Student: The target is the bacterial competence protein ComEA: MRSPFVFLLLSLCFLGSAEAREKLDCPEQININTADFDGFRCLKGVGKKRAEALLQYRAEHGPFVSPMGVAAVLGEKLALRLRYRLQVGN

The starting nanobody, numbered sequentially along its chain like the target, is: QVQLQESGGGLVQAGGSLRLSCAASGNIGSIYLRGWYRQAPGKEREFVAGIFWDGSIFYADSVKGRFTISRDNAKNTVYLQMNSLKPEDTAVYYCAVLIVSRPRSDDITSYWGQGTQVTVSS

Structure prediction before any mutation:
């Protein structure tokens, strides 16, 4: 084994990568009553802040009655853009 | 093309009621949301209440329990029943519709009525 200097330089290359994690394994339909944080982040336009807001809203108000109920958190335009990705399940 | 005809605004004392109407004509089959917005002097326009194409209804927190949105599909008309009015409800109220040109499109176009003044005096 040569100098630890070589491993330090290689470690810098790895540490310099701030790439985001790979894409979530996302289903086409998201059940908004069972989704966790990562589940909500499958929805285009729903990042960390909106996913946390959806979780909090559901905890405070109970299960969504309809898919468009997300408009209370996401607003009407984003809810409409997502309309085919949302379900309430059983 | 969608045309909107609003009515029902006016002056009312605090605690009173008003009913706004908005009739839609033209290409109404593309409407995915019918709603009411309001704008008070010096403030940004804000959402009040809406009905989605599937019949789902939602309200702004500030009006829940006091305002009721409803529709008459035969007349292509939505109503906003405003009860227990407060001076802070004073605003120009706008009827709006959100249109999606194709069932799977993300393109959303808004059409707005002319606005109707609601003034609530104490």
């Amino acid at each position: 084994m040569r100098s630890p200097f070589v491993f330090l330089l290689l470690s810098l290359c790895f540490l310099g990568s701030a790439e985001a994690r790979e894409k979530l394994d996302c289903p086409e339909q998201i059940n908004i009553n069972t989704a966790d944080f990562d589940g909500f982040r499958c929805l285009k336009g729903v990042g960390k802040k909106r996913a946390e807001a959806l979780l909090q809203y559901r905890a405070e108000h109970g299960p969504f009655v309809s898919p468009m109920g997300v408009a209370a958190v996401l607003g009407e335009k984003l809810a409409l853009r997502l309309r085919y990705r949302l379900q309430v399940g059983n | 093309q969608v045309q909107l005809q609003e009515s029902g605004g006016g002056l009312v004392q605090a605690g009173g009621s008003l009913r706004l109407s908005c009739a839609a004509s033209g290409n109404i089959g593309s409407i995915y949301l019918r709603g009411w917005y309001r704008q008070a002097p010096g403030k940004e326009r804000e959402f009040v209440a809406g009905i989605f194409w599937d019949g789902s209804i939602f309200y702004a927190d500030s009006v829940k329990g006091r305002f009721t949105i409803s529709r008459d599909n035969a007349k292509n008309t939505v109503y906003l029943q405003m009860n227990s009015l407060k001076p802070e409800d004073t605003a120009v109220y706008y009827c709006a519709v959100l249109i999606v040109s194709r069932p799977r499109s993300d393109d959303i176009t808004s059409y707005w009525g002319q606005g109707t003044q609601v003034t609530v005096s104490s």

All structures and effects on binding here are computed by a model rather than measured. What does the first step, Pro103→Ile + Arg104→Ile in the binder, do?

Tutor: It is predicted to weaken binding greatly. In the binder's CDR3 loop, Pro103 makes a backbone hydrogen bond to target Arg83, and Arg104 rests against target Tyr84. The variant cannot be placed reliably, so its contacts are unknown. The starting design stays.

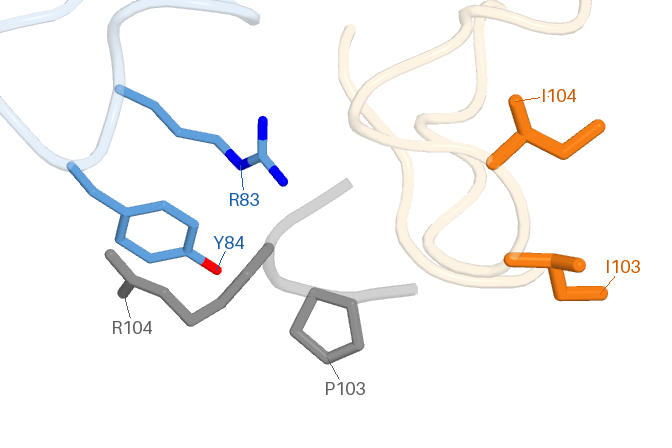
Pro103→Ile + Arg104→Ile is overlaid on the earlier pose near target Arg83 and Tyr84, with old side chains gray, new ones orange and target residues blue. Throughout, dashed lines are the polar contacts of just the one model drawn; only those that persist from model to model count as bonds in the text.

Student: What about Pro103→Ala + Arg104→Leu?

Tutor: This pair also makes the design far less likely to bind, by the model, with no dependable pose. Both steps remove a rigid proline and a charged arginine together, so neither shows which loss matters.

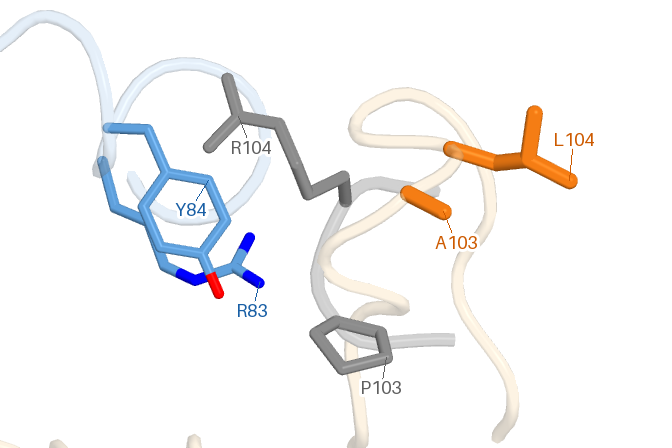
Pro103→Ala + Arg104→Leu is shown beside target Arg83 and Tyr84.

Student: How does Ser105→Tyr + Ile108→Leu fare?

Tutor: It badly underperforms the starting design in silico. In CDR3, Ser105 only grazes target Arg83, while Ile108 nestles against target Lys77, Leu80 and Arg81. The new arrangement is uncertain. Tyrosine may be too bulky, or leucine's different branching may fit poorly.

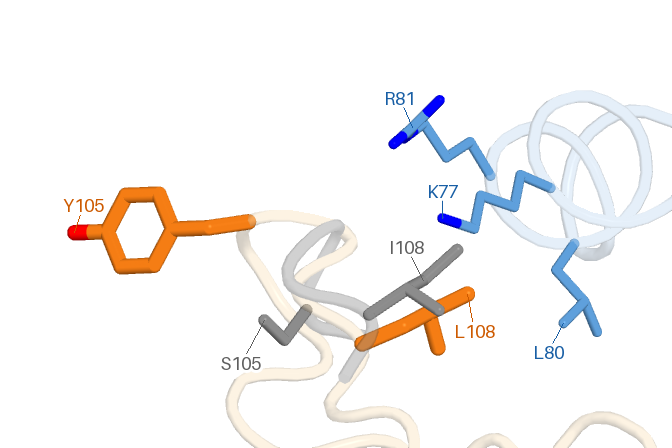
Ser105→Tyr + Ile108→Leu is overlaid on the earlier pose near target Lys77, Leu80 and Arg81.

Student: And Phe58→Tyr, in CDR2?

Tutor: That substitution is predicted to be strongly deleterious. Phe58 lies against target Ala71, and the variant has no trustworthy pose. Tyrosine adds only a hydroxyl, which suggests that extra length or polarity is unwelcome beside this small nonpolar residue.

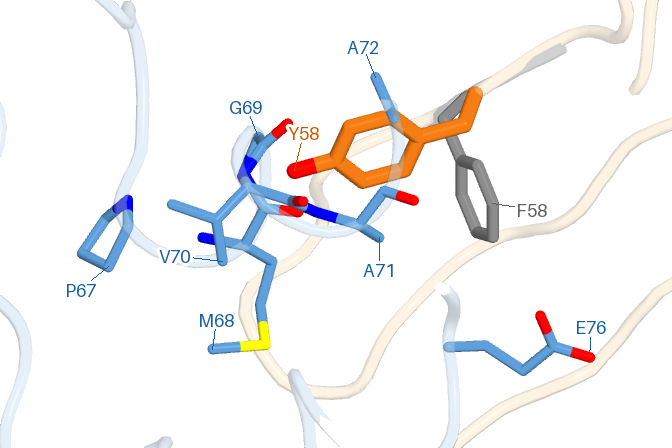
Phe58→Tyr is overlaid on the earlier pose near target Ala71, Ala72 and Glu76.

Student: What happens with Leu33→Thr + Phe52→Tyr?

Tutor: Binding is predicted to weaken. Leu33 in CDR1 touches target Glu76, and Phe52 in CDR2 covers target Met68, Ala71, Glu76 and Leu80. The new contacts are unresolved, but both substitutions add hydroxyls, which may suit this largely nonpolar patch poorly.

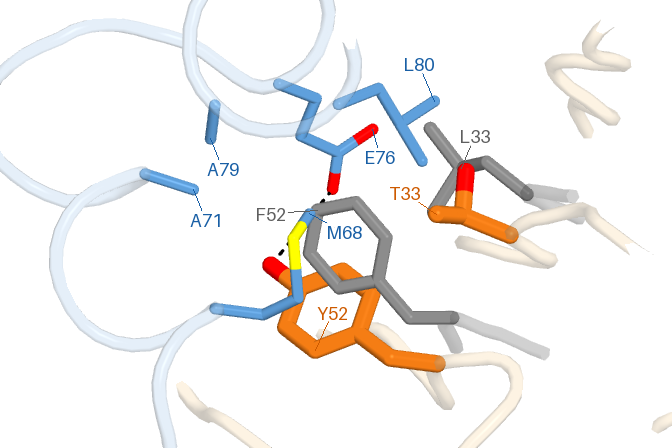
Leu33→Thr + Phe52→Tyr appears with target Met68, Ala71, Glu76 and Leu80.

Student: What does Ser110→Glu do?

Tutor: It is predicted to strengthen binding greatly. Ser110 in CDR3 has no lasting contact with the target, whereas the longer, negatively charged glutamate forms a salt bridge with target Lys77. That pairing apparently outweighs binder Tyr32 losing its packing against target Leu80 and Arg83. This becomes the best design so far, and Glu110 carries forward.

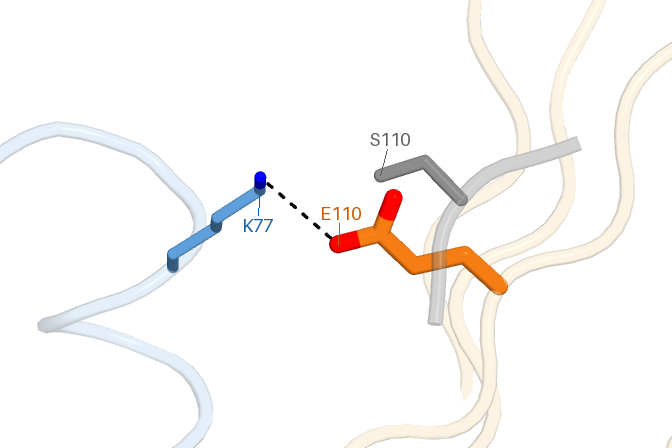
Ser110→Glu is shown with target Lys77.

Student: On that background, what about Tyr32→Trp + Val100→Trp?

Tutor: By the model, the result is much less likely to bind. Tyr32 in CDR1 now only brushes target Leu80, and Val100 in CDR3 sits against target Arg83. The large tryptophan rings may crowd this area, though there is no reliable pose to confirm it.

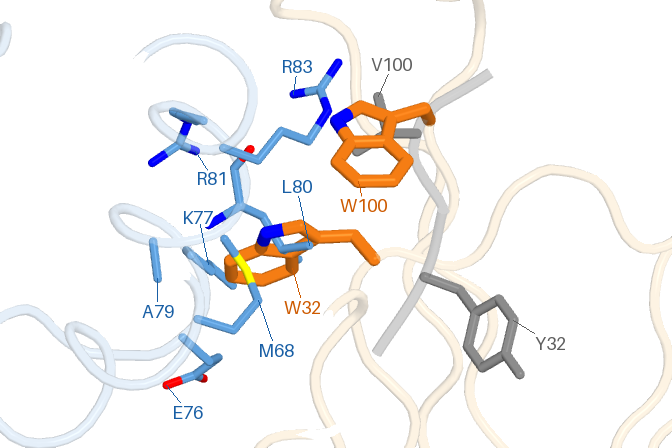
Tyr32→Trp + Val100→Trp is overlaid on the earlier pose near target residues including Leu80 and Arg83.

Student: And Asp106→Ile + Ile108→Trp?

Tutor: The pair is predicted to be highly deleterious. Asp106 has a salt bridge with target Lys44, and Ile108 contacts target Lys77, Leu80 and Arg81. The variant docks differently, with Ile106 on target Met68 and Trp108 on target Val65, Ser66 and Gly69. Lost charge, added bulk or both may disfavor the earlier arrangement.

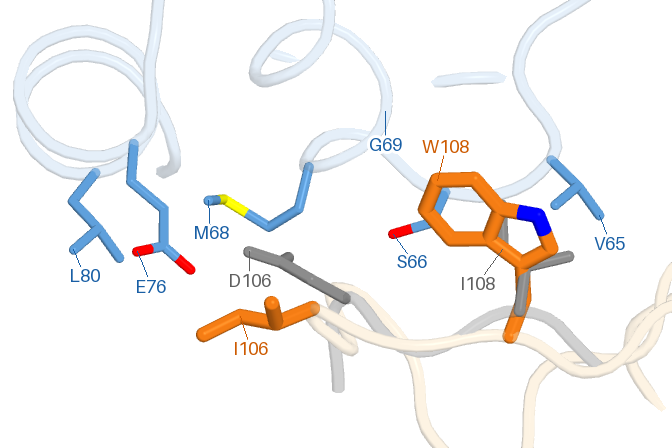
Asp106→Ile + Ile108→Trp is shown near target Val65, Ser66, Met68 and Gly69, with the old binder overlaid on the new pose.

Student: How about Ile108→Val alone?

Tutor: It underperforms by a wide margin in silico. Valine, one carbon smaller, still touches target Leu80 but no longer reaches Lys77 or Arg81. Lysine and arginine have long hydrocarbon stems, and isoleucine's reach toward them seems important.

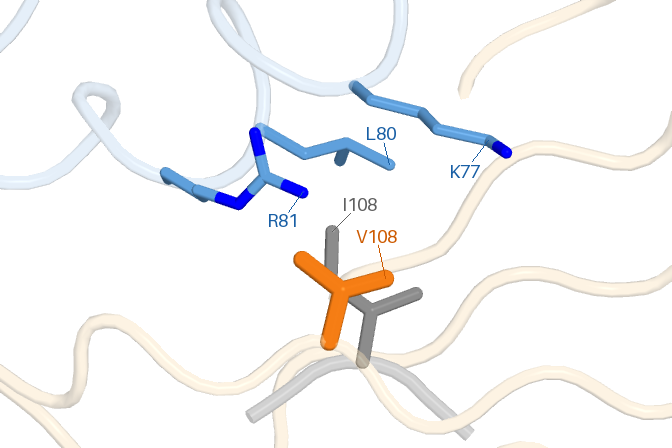
Ile108→Val appears beside target Lys77, Leu80 and Arg81.

Student: What comes of Asp106→Ser?

Tutor: It is predicted to weaken binding sharply. The salt bridge to target Lys44 gives way to serine resting against target Arg81. Binder Tyr32 regains target Leu80 and Arg83, while binder Leu98 loses target Lys77. A negative charge is probably valuable among these basic target residues.

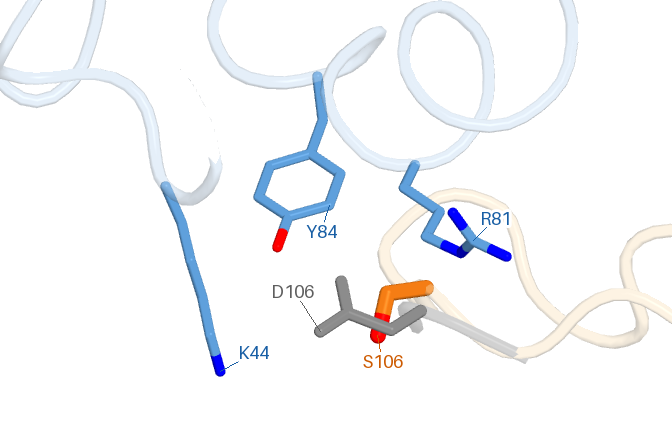
Asp106→Ser is shown with target Lys44, Arg81 and Tyr84.

Student: And Ser56→Phe, in CDR2?

Tutor: This step is predicted to be neutral, and it is not kept. A hydrogen bond to target Ser66 is exchanged for ring packing on target Ser66, Met68 and Gly69. Binder Tyr32 picks up target Leu80 and Arg83, but binder Arg102 loses its backbone hydrogen bond to that arginine. The gains and losses may cancel.

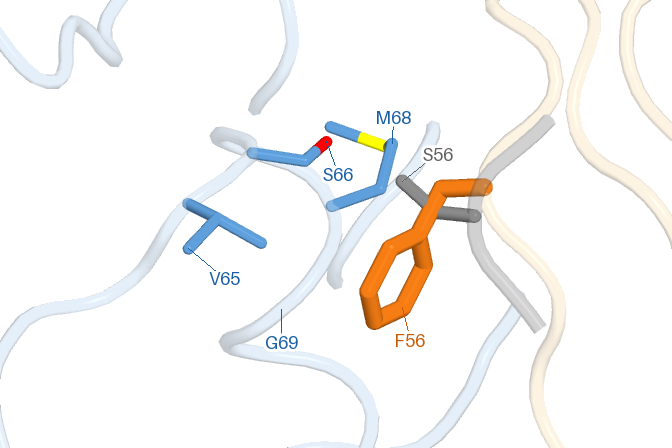
Ser56→Phe is drawn beside target Ser66, Met68 and Gly69.

Student: What about Phe58→Leu + Pro103→Glu?

Tutor: It outperforms the best design so far in silico, and both substitutions carry forward. Leu58 keeps the contacts with target Ala71 and Ala72 and adds Glu76, while Glu103 retains the backbone hydrogen bond to target Arg83. Leucine may fit the helical surface better, and glutamate may complement nearby positive charge, but their contributions cannot be separated. Proline is evidently not required at 103.

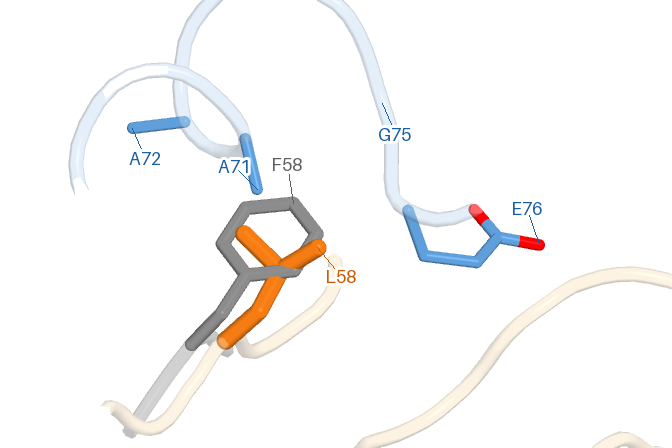
Phe58→Leu is shown with target Ala71, Ala72 and Glu76.

Student: How does Ser56→Thr + Arg104→Phe compare?

Tutor: It is about as likely to bind, by the model, so neither substitution is adopted here. Thr56 preserves the hydrogen bond to target Ser66 and adds contact with target Met68. Phe104 stays against target Tyr84 but lacks arginine's salt bridge to target Glu28. One change may offset the other.

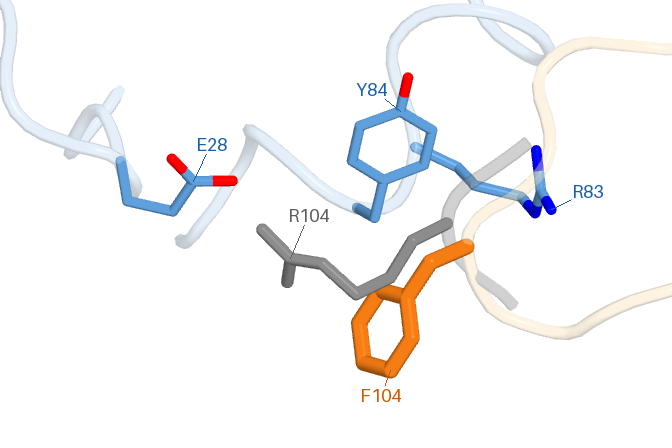
Arg104→Phe appears with target Glu28, Arg83 and Tyr84.

Student: What does Leu58→Tyr do?

Tutor: It is predicted to be deleterious. Tyrosine still meets target Ala71 and Ala72 but loses Glu76. Having now fallen behind both phenylalanine and leucine, it suggests that this position prefers a wholly nonpolar side chain.

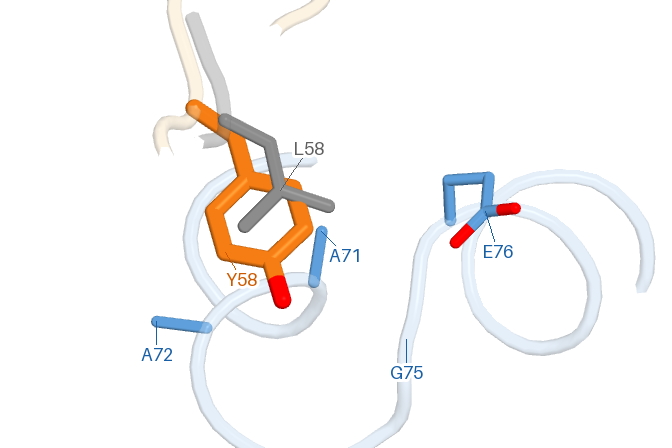
Leu58→Tyr is drawn near target Ala71, Ala72 and Glu76.

Student: And Leu33→Phe + Ser56→Thr?

Tutor: Together they are predicted to strengthen binding, and both join the best design so far. Phe33 lies against target Glu76, as leucine does, and Thr56 again adds target Met68 while bonding to Ser66. Binder Phe47 and Leu58 lose touch with target Glu76, and binder Arg102 loses its backbone bond to target Arg83. The larger side chains may fill space better, but the contacts do not clearly explain the gain.

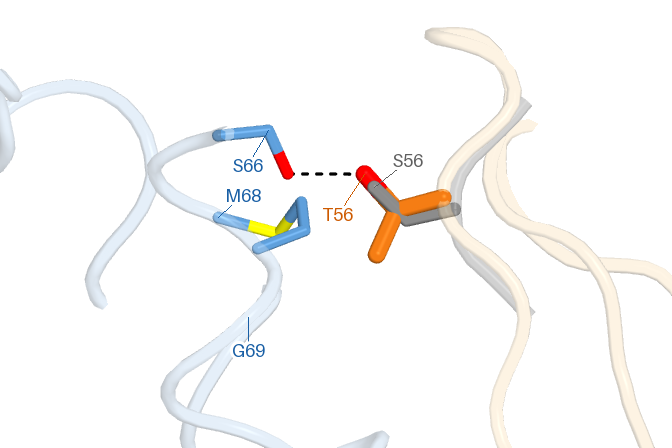
Ser56→Thr is shown beside target Ser66, Met68 and Gly69.

Student: What happens with Phe52→Val + Trp53→Gln?

Tutor: The design becomes far less likely to bind, by the model. Phe52 covers target Met68, Ala71 and Glu76, and its CDR2 neighbor Trp53 covers target Met68, Leu80 and Arg83. No convincing pose emerges. Removing both rings probably strips away much of the hydrophobic center of the interface.

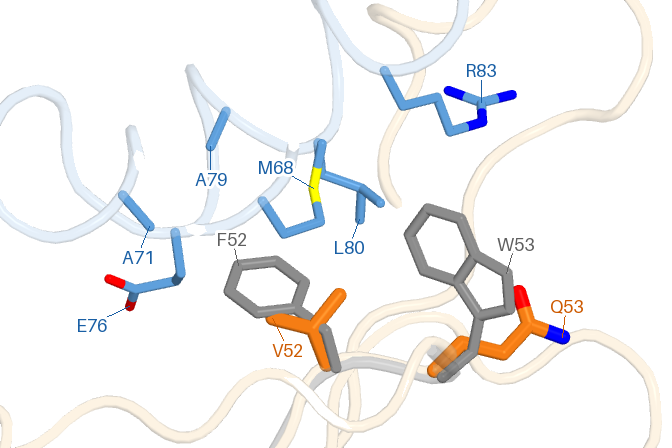
Phe52→Val + Trp53→Gln is overlaid on the earlier pose near target Met68, Ala71, Glu76, Leu80 and Arg83.

Student: How about Tyr32→Glu?

Tutor: It underperforms in silico. Tyrosine contacts target Leu80 and Arg83, whereas glutamate keeps only Leu80 and forms no salt bridge. Binder Ser105 loses its backbone bond to target Arg83, and binder Asp106 trades packing on target Arg81 for a salt bridge with target Lys44. A ring seems more useful here than a charge.

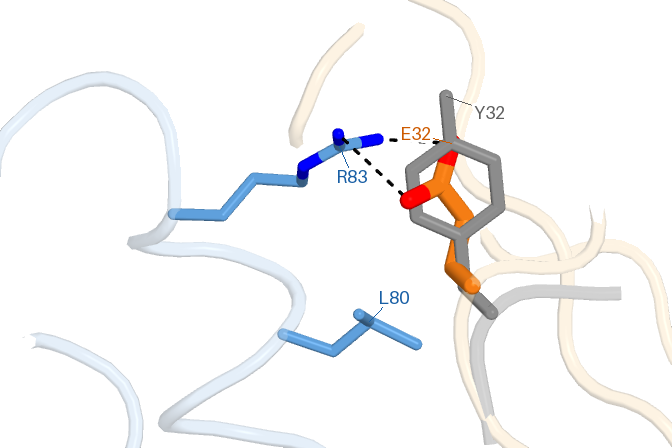
Tyr32→Glu appears with target Leu80 and Arg83.

Student: And Ser105→Ala?

Tutor: The substitution is predicted to be neutral, so serine stays. The hydrogen bond to target Arg83 uses the backbone and survives, which suggests that the hydroxyl is dispensable. Binder Ser101 gains a backbone bond to the same arginine, while binder Val100 loses target Leu80.

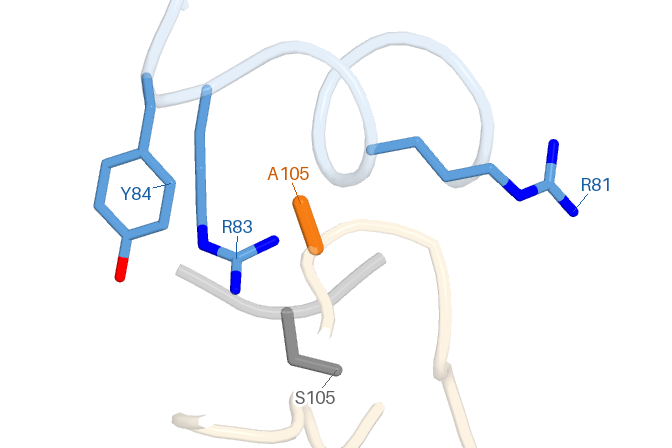
Ser105→Ala is shown near target Arg81, Arg83 and Tyr84.

Student: What does Leu98→Lys do?

Tutor: It is predicted to weaken binding severely. Leu98 in CDR3 sits against target Glu76, Lys77 and Leu80, and the variant's placement is unclear. Lysine would probably bury a positive charge near target Lys77, where a hydrophobic side chain fits.

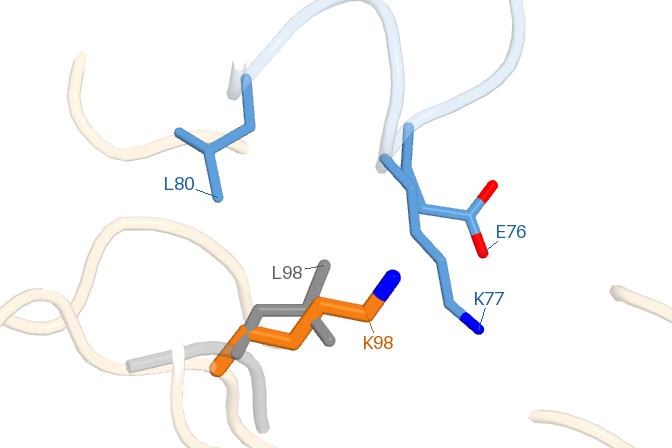
Leu98→Lys is overlaid on the earlier pose near target Glu76, Lys77 and Leu80.

Student: Which design is best overall?

Tutor: The one carrying Leu33→Phe + Ser56→Thr + Phe58→Leu + Pro103→Glu + Ser110→Glu. By the model, it is far more likely to bind than the starting design, and its interface is predicted with confidence.

Its sequence is: QVQLQESGGGLVQAGGSLRLSCAASGNIGSIYFRGWYRQAPGKEREFVAGIFWDGTILYADSVKGRFTISRDNAKNTVYLQMNSLKPEDTAVYYCAVLIVSRERSDDITEYWGQGTQVTVSS

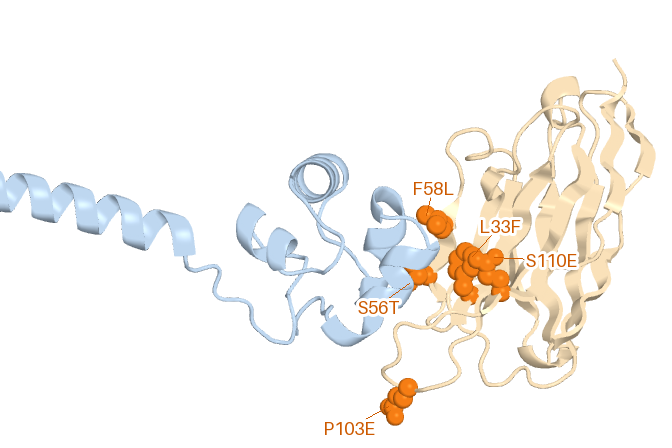
The final complex shows the target in pale blue and the binder in pale orange, with side chains that differ from the start as orange spheres.

Student: So what does this target want from a binder?

Tutor: The predictions favor hydrophobic cover over the target's helical surface around Met68, Ala71 and Leu80. On the binder, that means aromatic Phe52 and Trp53, judged as a pair, along with nonpolar Leu98, the full reach of Ile108 and the ring of Tyr32. They also favor acidic CDR3 residues near the target's basic ones. Glu110, paired with target Lys77, is the clearest single gain, and Asp106 is worth keeping.

Binder Leu58 with Glu103, and Phe33 with Thr56, are favored as pairs. Position 56 also tolerates phenylalanine, and position 105, which bonds through its backbone, tolerates alanine.

The predictions argue against tyrosine at binder position 58, lysine at 98, glutamate at 32, serine at 106 and valine at 108. They also disfavor putting tryptophans at both 32 and 100, or replacing Pro103 and Arg104 together with aliphatic residues.